# Fitting a nanobody to a glycine-rich loop and its charged rim

Some protein surfaces offer a binder an obvious greasy pocket. This one does not. Its center is a glycine-rich loop running into a helix, with little side chain to grip. Around it lie acidic residues, a few lysines and arginines, and scattered hydrophobic patches. A binder has to fit closely against the loop while matching charges that change sign over short distances.

The target is 4-hydroxy-tetrahydrodipicolinate reductase from Lactobacillaceae, an enzyme of bacterial lysine biosynthesis. The binder is a nanobody, numbered sequentially along the chain shown. Every structure and binding outcome here comes from a prediction model, not from an experiment.

Target sequence: MIKAIVSGFTGSMGQKVLAMINGESDLQLVGAFNPIIKSLDPADYDLDDSVKVFNDLSQIDIAADIWIDFSIPSAVFENTKFAIEHGIRPVIGTSGMSEEQVSELKELADSKKVGGIIASNFGVSAVLMMKFAQVAAKYFDHSEVLEFHHEDKLDAPSGTAMNTAKLIHEVQGKDQESNPNEQDKIGARGGDYHGIKIHAVRLPGFVADEEVIFGGQGETLTIKQSTTDRASFMKGVRIAISEVMKRDELIIGLEKII

Starting nanobody: QVQLVESGGGLVQPGGSLRLSCVDSRSFISENVANWYRQAPGKERELVAALFIRGHPEYADSVKGRFTISRDNAKNTVYLQMRDLKPEDTAVYYCNLLDDDPSYRSPWGQGTQVTVSS

The two are predicted to dock like this:
Amino acid sequence: MIKAIVSGFTGSMGQKVLAMINGESDLQLVGAFNPIIKSLDPADYDLDDSVKVFNDLSQIDIAADIWIDFSIPSAVFENTKFAIEHGIRPVIGTSGMSEEQVSELKELADSKKVGGIIASNFGVSAVLMMKFAQVAAKYFDHSEVLEFHHEDKLDAPSGTAMNTAKLIHEVQGKDQESNPNEQDKIGARGGDYHGIKIHAVRLPGFVADEEVIFGGQGETLTIKQSTTDRASFMKGVRIAISEVMKRDELIIGLEKII
Amino acid sequence: QVQLVESGGGLVQPGGSLRLSCVDSRSFISENVANWYRQAPGKERELVAALFIRGHPEYADSVKGRFTISRDNAKNTVYLQMRDLKPEDTAVYYCNLLDDDPSYRSPWGQGTQVTVSS
Repeated sequence: MIKAIVSGFTGSMGQKVLAMINGESDLQLVGAFNPIIKSLDPADYDLDDSVKVFNDLSQIDIAADIWIDFSIPSAVFENTKFAIEHGIRPVIGTSGMSEEQVSELKELADSKKVGGIIASNFGVSAVLMMKFAQVAAKYFDHSEVLEFHHEDKLDAPSGTAMNTAKLIHEVQGKDQESNPNEQDKIGARGGDYHGIKIHAVRLPGFVADEEVIFGGQGETLTIKQSTTDRASFMKGVRIAISEVMKRDELIIGLEKII
Repeated sequence: QVQLVESGGGLVQPGGSLRLSCVDSRSFISENVANWYRQAPGKERELVAALFIRGHPEYADSVKGRFTISRDNAKNTVYLQMRDLKPEDTAVYYCNLLDDDPSYRSPWGQGTQVTVSS
């Protein structure tokens, strides 16, 4: 029985984590944490009476195996640090930590021999697409990334598309050559990461799609994933839980364990 | 893009009532924590009420017992029922739906002005 604390339990992703835990016979919710709540009565959140509700890290005195975090950028560093310091294995989906903060947490996890993971994407299909793109990048010198999101997405390119381009470039070890005679009159050739073009589509009807197109002499290869429901991320979270129980270091990225 | 539209504000005498409405045409309100904030001139924006996904409400101490937050999922609308209004409740009121993914967080809307004066 793996004992879990869920941070950010009142939010959309937190609620999905609670439902996933409730559906798993080897997982037990023992604590729920959110610094902005006033009520600590589990009944107010439809939680079993055995679950302890907290709004202050310093008050958390229960034993737990894992800390699942879908909270906010301003809280995630201290939450993760608290978990590692107390021997609780972090499973972190919250963004916003700097490279320096992540490095500090990795050193702490190493010294404490506490397994954990920080992942920007728990979608199995997206992670597999990125892994397959790394394999393809060994055999194709030319690729472009297309990402498709709902019109409400505030930024471009998506974090996943940016990671895909970075992973391709790391494998190739060189910049993709551009055509010096190319004329991009209105920005139709998209963003550019070391010669890899990234194209962002924003339309109603999409949630989160991405495809990578590799081109070669006489052939193309397309690797595409489509995410229509963010509840699908729970499979990635479940995989991460099993893996961090076997580890004694902090892993960055779900692609390192799939 | 119309994202969050607050309405229902106005000029009211002390002790009066108003019902504020918030409509988000892009998402289902029932899947997010709904919040009402207010900002008085020269003050920071402050949380007034929150309605958690499972229906638990929380209120700032200054409005507890006078304000009620609720939602109507059929109308995709969040309400703030304000009773026994006081001059210190004068502010622009904003709603916000929290999402775990900051890439999808809605920007603030224009808000709705509530003015309590005799």

In the starting model, CDR2 covers the glycine-rich loop and the nearby Lys38 to Asp46 stretch, while CDR3 reaches from Gly11 to Leu154. Each step below modifies the reference, meaning the best design so far.

## Step 1: Tyr104Glu

Binder Tyr104, in CDR3, packs against target Asp152 and Lys153. This replacement exchanges its aromatic ring for a negative charge.

Incorporating Tyr104Glu is predicted to reduce affinity sharply, and the reference stays unchanged. The model finds no reliable placement, so there are no new contacts to read. A likely reason is that glutamate loses the ring's packing and brings negative charge near Asp152.

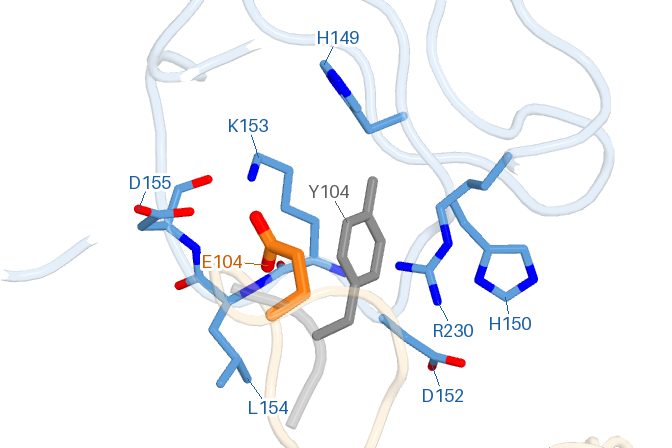
Tyr104Glu, with the old side chain in gray, the new one in orange and target residues, including Asp152 and Lys153, in blue. The close-ups each come from a single predicted structure, whose polar contacts are dashed; the text follows the consensus of the predictions, so the two can differ.

## Step 2: Phe52Val, Tyr59His and Arg105Tyr

In CDR2, Phe52 packs on target Thr10 and Ile37, and Tyr59 uses its backbone to hydrogen-bond Lys38. In CDR3, Arg105 only grazes Ile72 and Leu154.

Should the binder carry all three replacements, its predicted affinity falls steeply; the reference stands. No dependable pose emerges. Valine's smaller surface at 52 may contribute, but the trio cannot be separated.

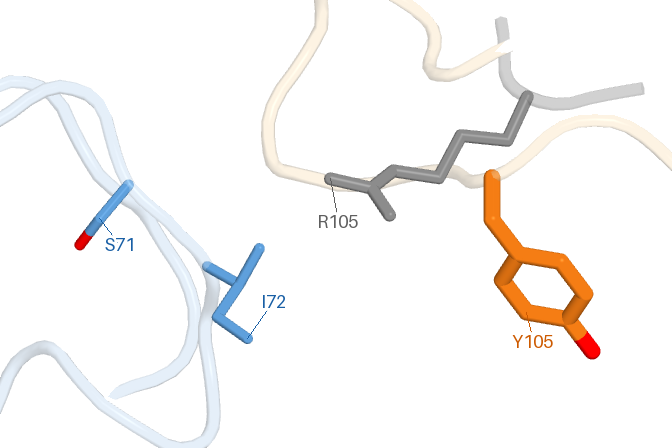
Arg105Tyr beside target residues Ser71 and Ile72.

## Step 3: Pro102Gly and Arg105Pro

Both positions lie in CDR3 and touch the target lightly: Pro102 near Ser95 and Leu154, Arg105 near Ile72 and Leu154.

Our calculations indicate that the pair strongly disfavors complex formation, so neither replacement is kept. The binder's placement becomes uncertain. Such slight contacts do not explain so large a drop; altered loop flexibility is one possibility, since glycine loosens a backbone and proline stiffens it.

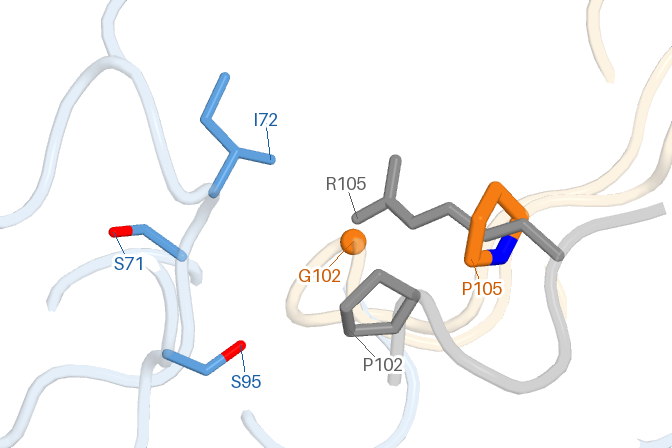
Pro102Gly and Arg105Pro near target residues Ser71, Ile72 and Ser95.

## Step 4: Arg26Lys and Ile53Ala

Arg26, in CDR1, packs on target Asp152 and forms a salt bridge with it. Ile53, in CDR2, packs on Gly11 and Gln15.

The predicted binding outlook for the pair is strongly negative, and the reference is retained. The model cannot settle on an interface. Lysine keeps the positive charge, so alanine's smaller hydrophobic surface is the more apparent loss, though neither change was tested alone.

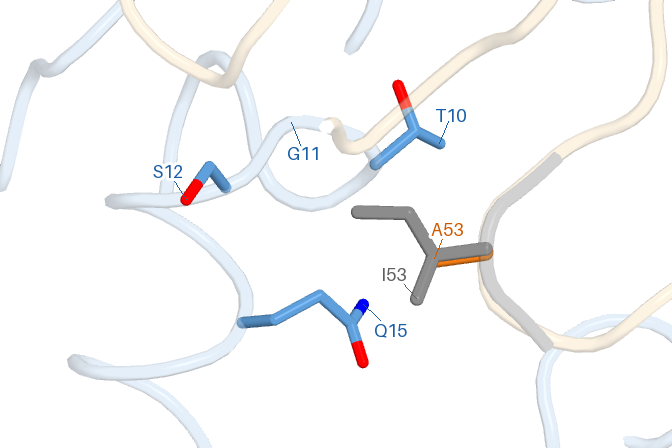
Ile53Ala facing target residues Thr10, Gly11, Ser12 and Gln15.

## Step 5: Arg54Ser and Ser106Asn

Arg54, in CDR2, packs on target Gln15 and Asp46 and forms a salt bridge with Asp46. Ser106, in CDR3, has no steady contact with the target.

With Arg54Ser and Ser106Asn in place, the binder is predicted to bind more readily. Both carry forward in the new reference. Ser54 hydrogen-bonds the backbone of Asp44 and packs on Tyr45, while Asn106 still makes no steady contact. Ile53 also loses its packing on Gly11. With a salt bridge gone, the contacts do not clearly explain the gain.

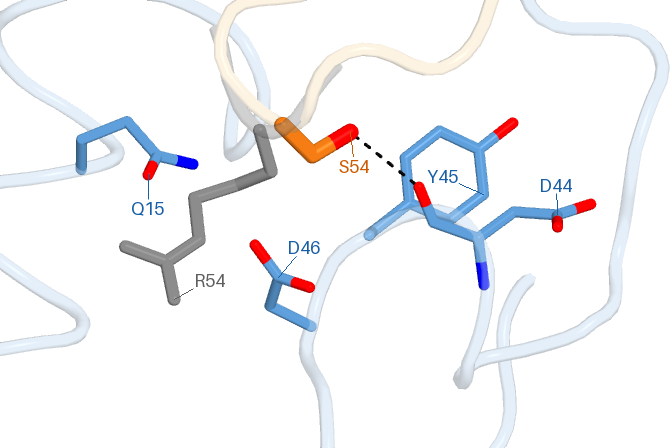
Arg54Ser among target residues Gln15, Asp44, Tyr45 and Asp46.

## Step 6: Asn32Met, Glu58Tyr and Leu98Phe

Glu58, in CDR2, packs on target Ile37 and Lys38, and hydrogen-bonds Tyr45 and the backbone of Lys38 and Ser39. Asn32 in CDR1 and Leu98 in CDR3 have no steady contacts.

Incorporating the three together is predicted to improve affinity, and all three join the reference. Tyr58 now packs on Ser39, Asp44 and Tyr45, and Phe98 packs on Gly11; Met32 remains without steady contact. Elsewhere, Val33 gains packing on Gly11, but Ser54 loses its contacts with Asp44 and Tyr45. Added aromatic surface may help, though the credit cannot be divided.

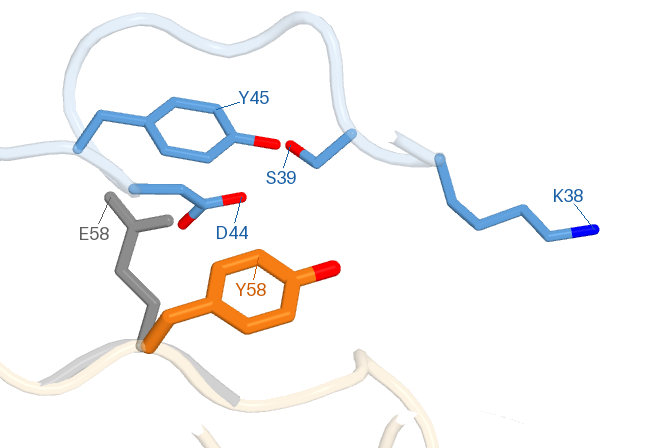
Glu58Tyr beside target residues Lys38, Ser39, Asp44 and Tyr45.

## Step 7: Tyr58Asp

This replacement acts on the new Tyr58 and its packing against target Ser39, Asp44 and Tyr45.

Should the binder carry Tyr58Asp, its predicted affinity drops severely, so Tyr58 stays. No trustworthy pose remains. Aspartate lacks the aromatic ring and is also shorter than the original glutamate, which may leave it unable to replace either set of contacts.

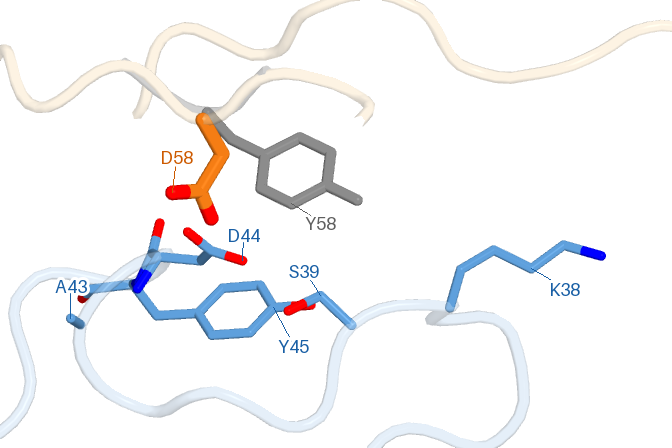
Tyr58Asp near target residues Lys38, Ser39, Ala43, Asp44 and Tyr45.

## Step 8: Ser54Tyr

In the current reference, Ser54 has only a glancing contact with target Gln15, at the start of the helix after the glycine-rich loop.

Our calculations indicate that Ser54Tyr favors complex formation, and it becomes part of the reference. Tyr54 packs on Gln15, Lys16 and Ala19. In exchange, Arg26 loses its packing and salt bridge with Glu151. Because this is a lone replacement, the predicted gain belongs to it; the larger aromatic surface along the helix is the likely source.

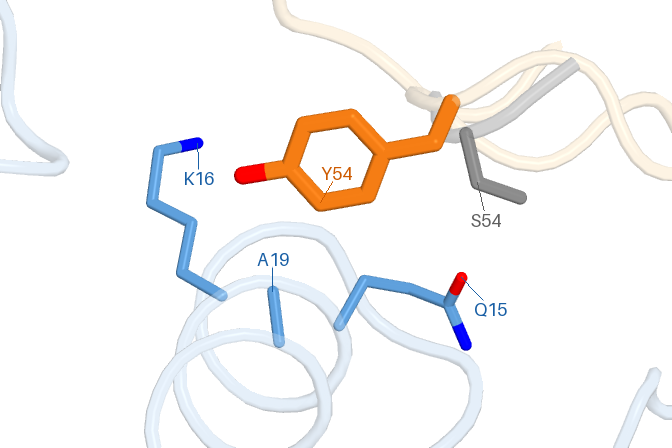
Ser54Tyr alongside target residues Gln15, Lys16 and Ala19.

## Step 9: Tyr54Leu, Tyr58Thr and Ser103Gln

Tyr54 and Tyr58 make the CDR2 packing contacts just described. Ser103, in CDR3, hydrogen-bonds target Lys153 and pairs backbone to backbone with Leu154.

The predicted binding outlook for the trio is strongly negative; the reference keeps its residues. The modelled interface is no longer reliable. Losing two aromatic rings at once is a plausible cause, but the role of Gln103 stays unresolved.

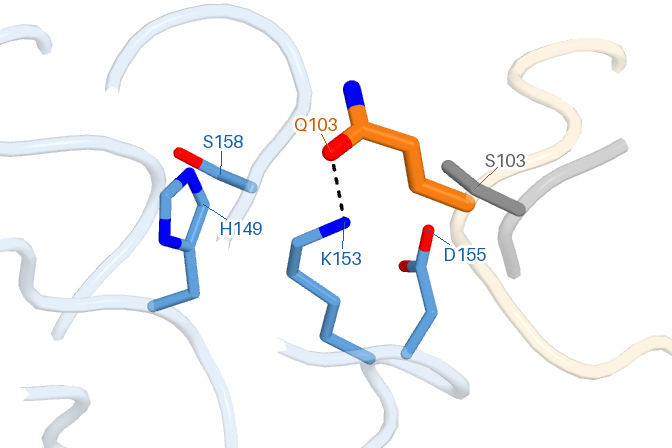
Ser103Gln near target residues His149, Lys153, Asp155 and Ser158.

## Step 10: Tyr104Glu

The replacement from step 1 returns, now against the improved reference. Tyr104 still packs on target Asp152 and Lys153.

With Tyr104Glu, the binder is predicted to bind far less readily, and Tyr104 is kept. Again no secure placement appears. The repeat fits the earlier inference: lost aromatic packing, plus negative charge near Asp152.

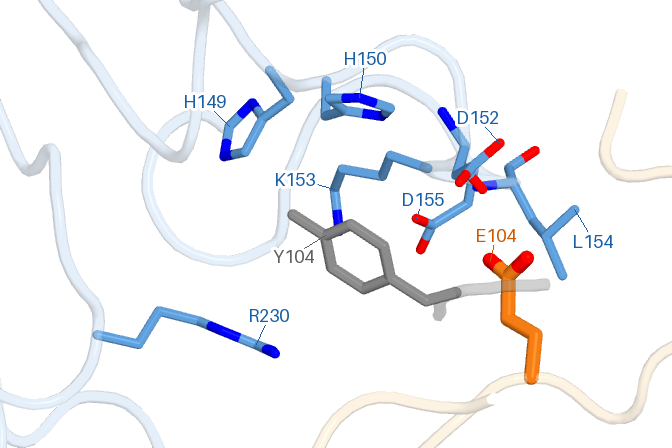
Tyr104Glu in the updated design, near target residues His150, Asp152, Lys153 and Arg230.

## Step 11: Phe52Tyr, Tyr58Phe and Tyr104Gly

Phe52 now packs on target Thr10, Gln15 and Tyr45. Tyr58 lies against Ser39, Asp44 and Tyr45, and Tyr104 against Asp152 and Lys153.

Incorporating this trio is predicted to reduce affinity greatly, so the reference holds. The model offers no convincing pose. The first two replacements only add or remove a hydroxyl, whereas glycine removes the whole Tyr104 side chain, making it the likelier culprit, though not a proven one.

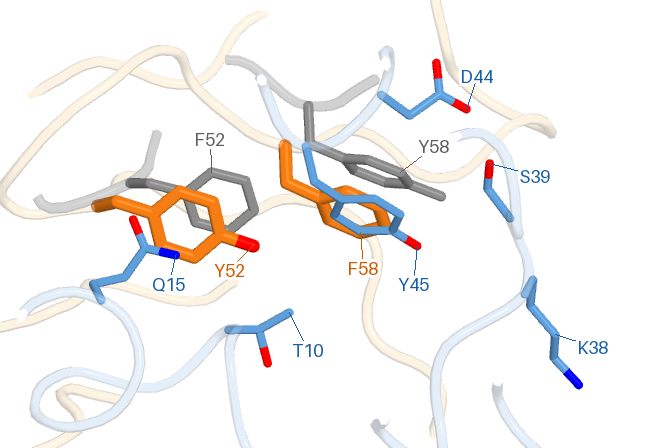
Phe52Tyr and Tyr58Phe among target residues Thr10, Gln15, Ser39, Asp44 and Tyr45.

## Step 12: Ser27Ala, Asp99Ser and Asp100Arg

Ser27, in CDR1, lightly touches target His150 and Asp152. In CDR3, Asp99 hydrogen-bonds Ser12 and forms a salt bridge with Arg230. Asp100 packs on Gly11, Ser12 and Met13, and hydrogen-bonds Ser12 and the backbone of Ser12 and Met13.

Should the binder carry all three, its predicted affinity falls heavily; none is adopted. The complex loses its defined pose. Serine cannot keep the charge pairing with Arg230, and arginine reverses the charge at 100, so either could be responsible.

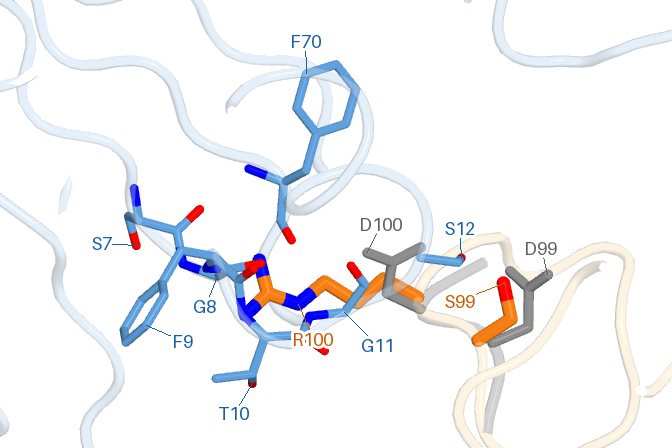
Asp99Ser and Asp100Arg around target residues Gly8, Thr10, Gly11 and Ser12.

## Step 13: Ser27Glu, Glu31Leu and Val33Trp

All three positions are in CDR1. Ser27 grazes target His150 and Asp152; Glu31 forms salt bridges with Lys16 and Arg230, despite lying near the like-charged Asp229; Val33 packs on Gly11.

Our calculations indicate that the trio strongly disfavors complex formation, leaving the reference as it was. No firm placement survives. Leucine cannot form Glu31's salt bridges, a probable but unisolated contribution.

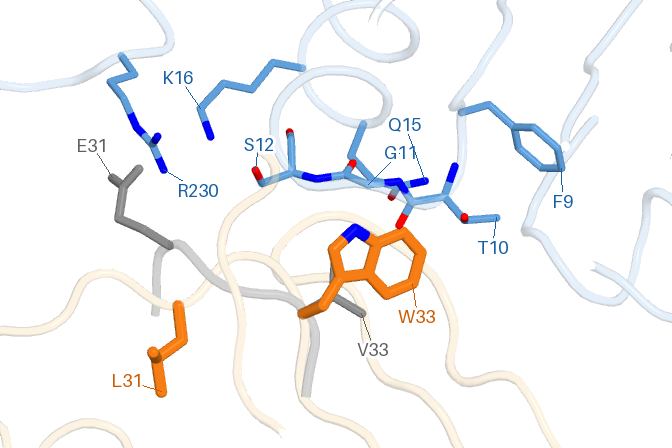
Glu31Leu and Val33Trp near target residues Gly11, Gln15, Lys16 and Arg230.

## Step 14: Phe52Asn, Ser103Leu and Arg105Tyr

Phe52 packs on target Thr10, Gln15 and Tyr45. Ser103 hydrogen-bonds Lys153 and pairs with the Leu154 backbone. Arg105 now forms a salt bridge with Asp152 and packs on Leu154.

The predicted binding outlook is strongly negative, and all three are set aside. The interface cannot be modelled with confidence. Polar Asn52 gives up aromatic packing and Tyr105 gives up a charge pair; the test does not separate them.

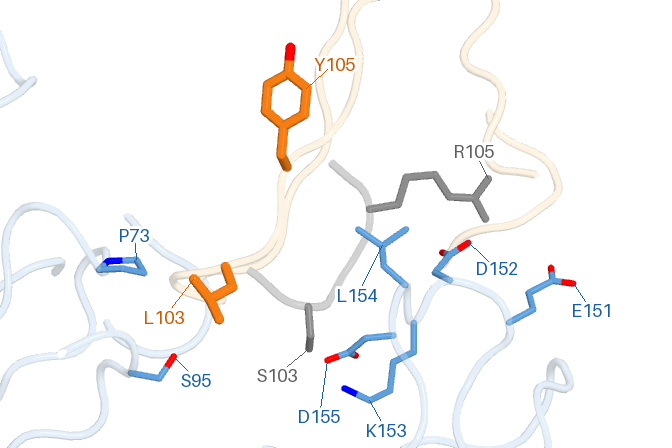
Ser103Leu and Arg105Tyr near target residues Asp152, Lys153, Leu154 and Asp155.

## The final design

The best design is the reference from step 8. It carries Asn32Met, Arg54Tyr, Glu58Tyr, Leu98Phe and Ser106Asn relative to the start, and is predicted to bind far better.

Final nanobody: QVQLVESGGGLVQPGGSLRLSCVDSRSFISEMVANWYRQAPGKERELVAALFIYGHPYYADSVKGRFTISRDNAKNTVYLQMRDLKPEDTAVYYCNLFDDDPSYRNPWGQGTQVTVSS

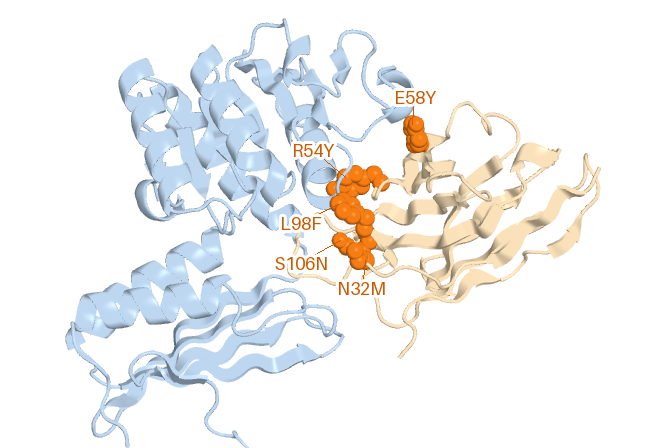
The whole final complex, with the target in pale blue, the nanobody in pale orange and the changed side chains as orange spheres.

## What this target wants from a binder

The predictions favor aromatic side chains where CDR2 meets the target. Tyr54 has the clearest support, since it improves on serine by itself along Gln15, Lys16 and Ala19. Tyr58 suits the Ser39, Asp44 and Tyr45 surface; glutamate served there in the starting design, but aspartate fails alone. Phe52 also appears worth keeping, although its replacements were only tested in company.

In CDR3, the predictions favor Tyr104 against Asp152 and Lys153, and advise against glutamate there, which fails alone in two backgrounds. The final model also uses acids at 99 and 100 to engage Ser12, Met13 and Arg230, Glu31 to pair with Lys16 and Arg230, and Arg105 to pair with Asp152. Keeping those charges is sensible, but the evidence comes from combined replacements.

Near Gly11, modest hydrophobic contacts from Val33 and Phe98 accompany the best prediction, without proof that either is essential. The broad lesson is to lay aromatic surface along the helix and the Ser39 to Tyr45 stretch, match each charge to its immediate neighbor, and avoid placing an acid at 104 beside Asp152.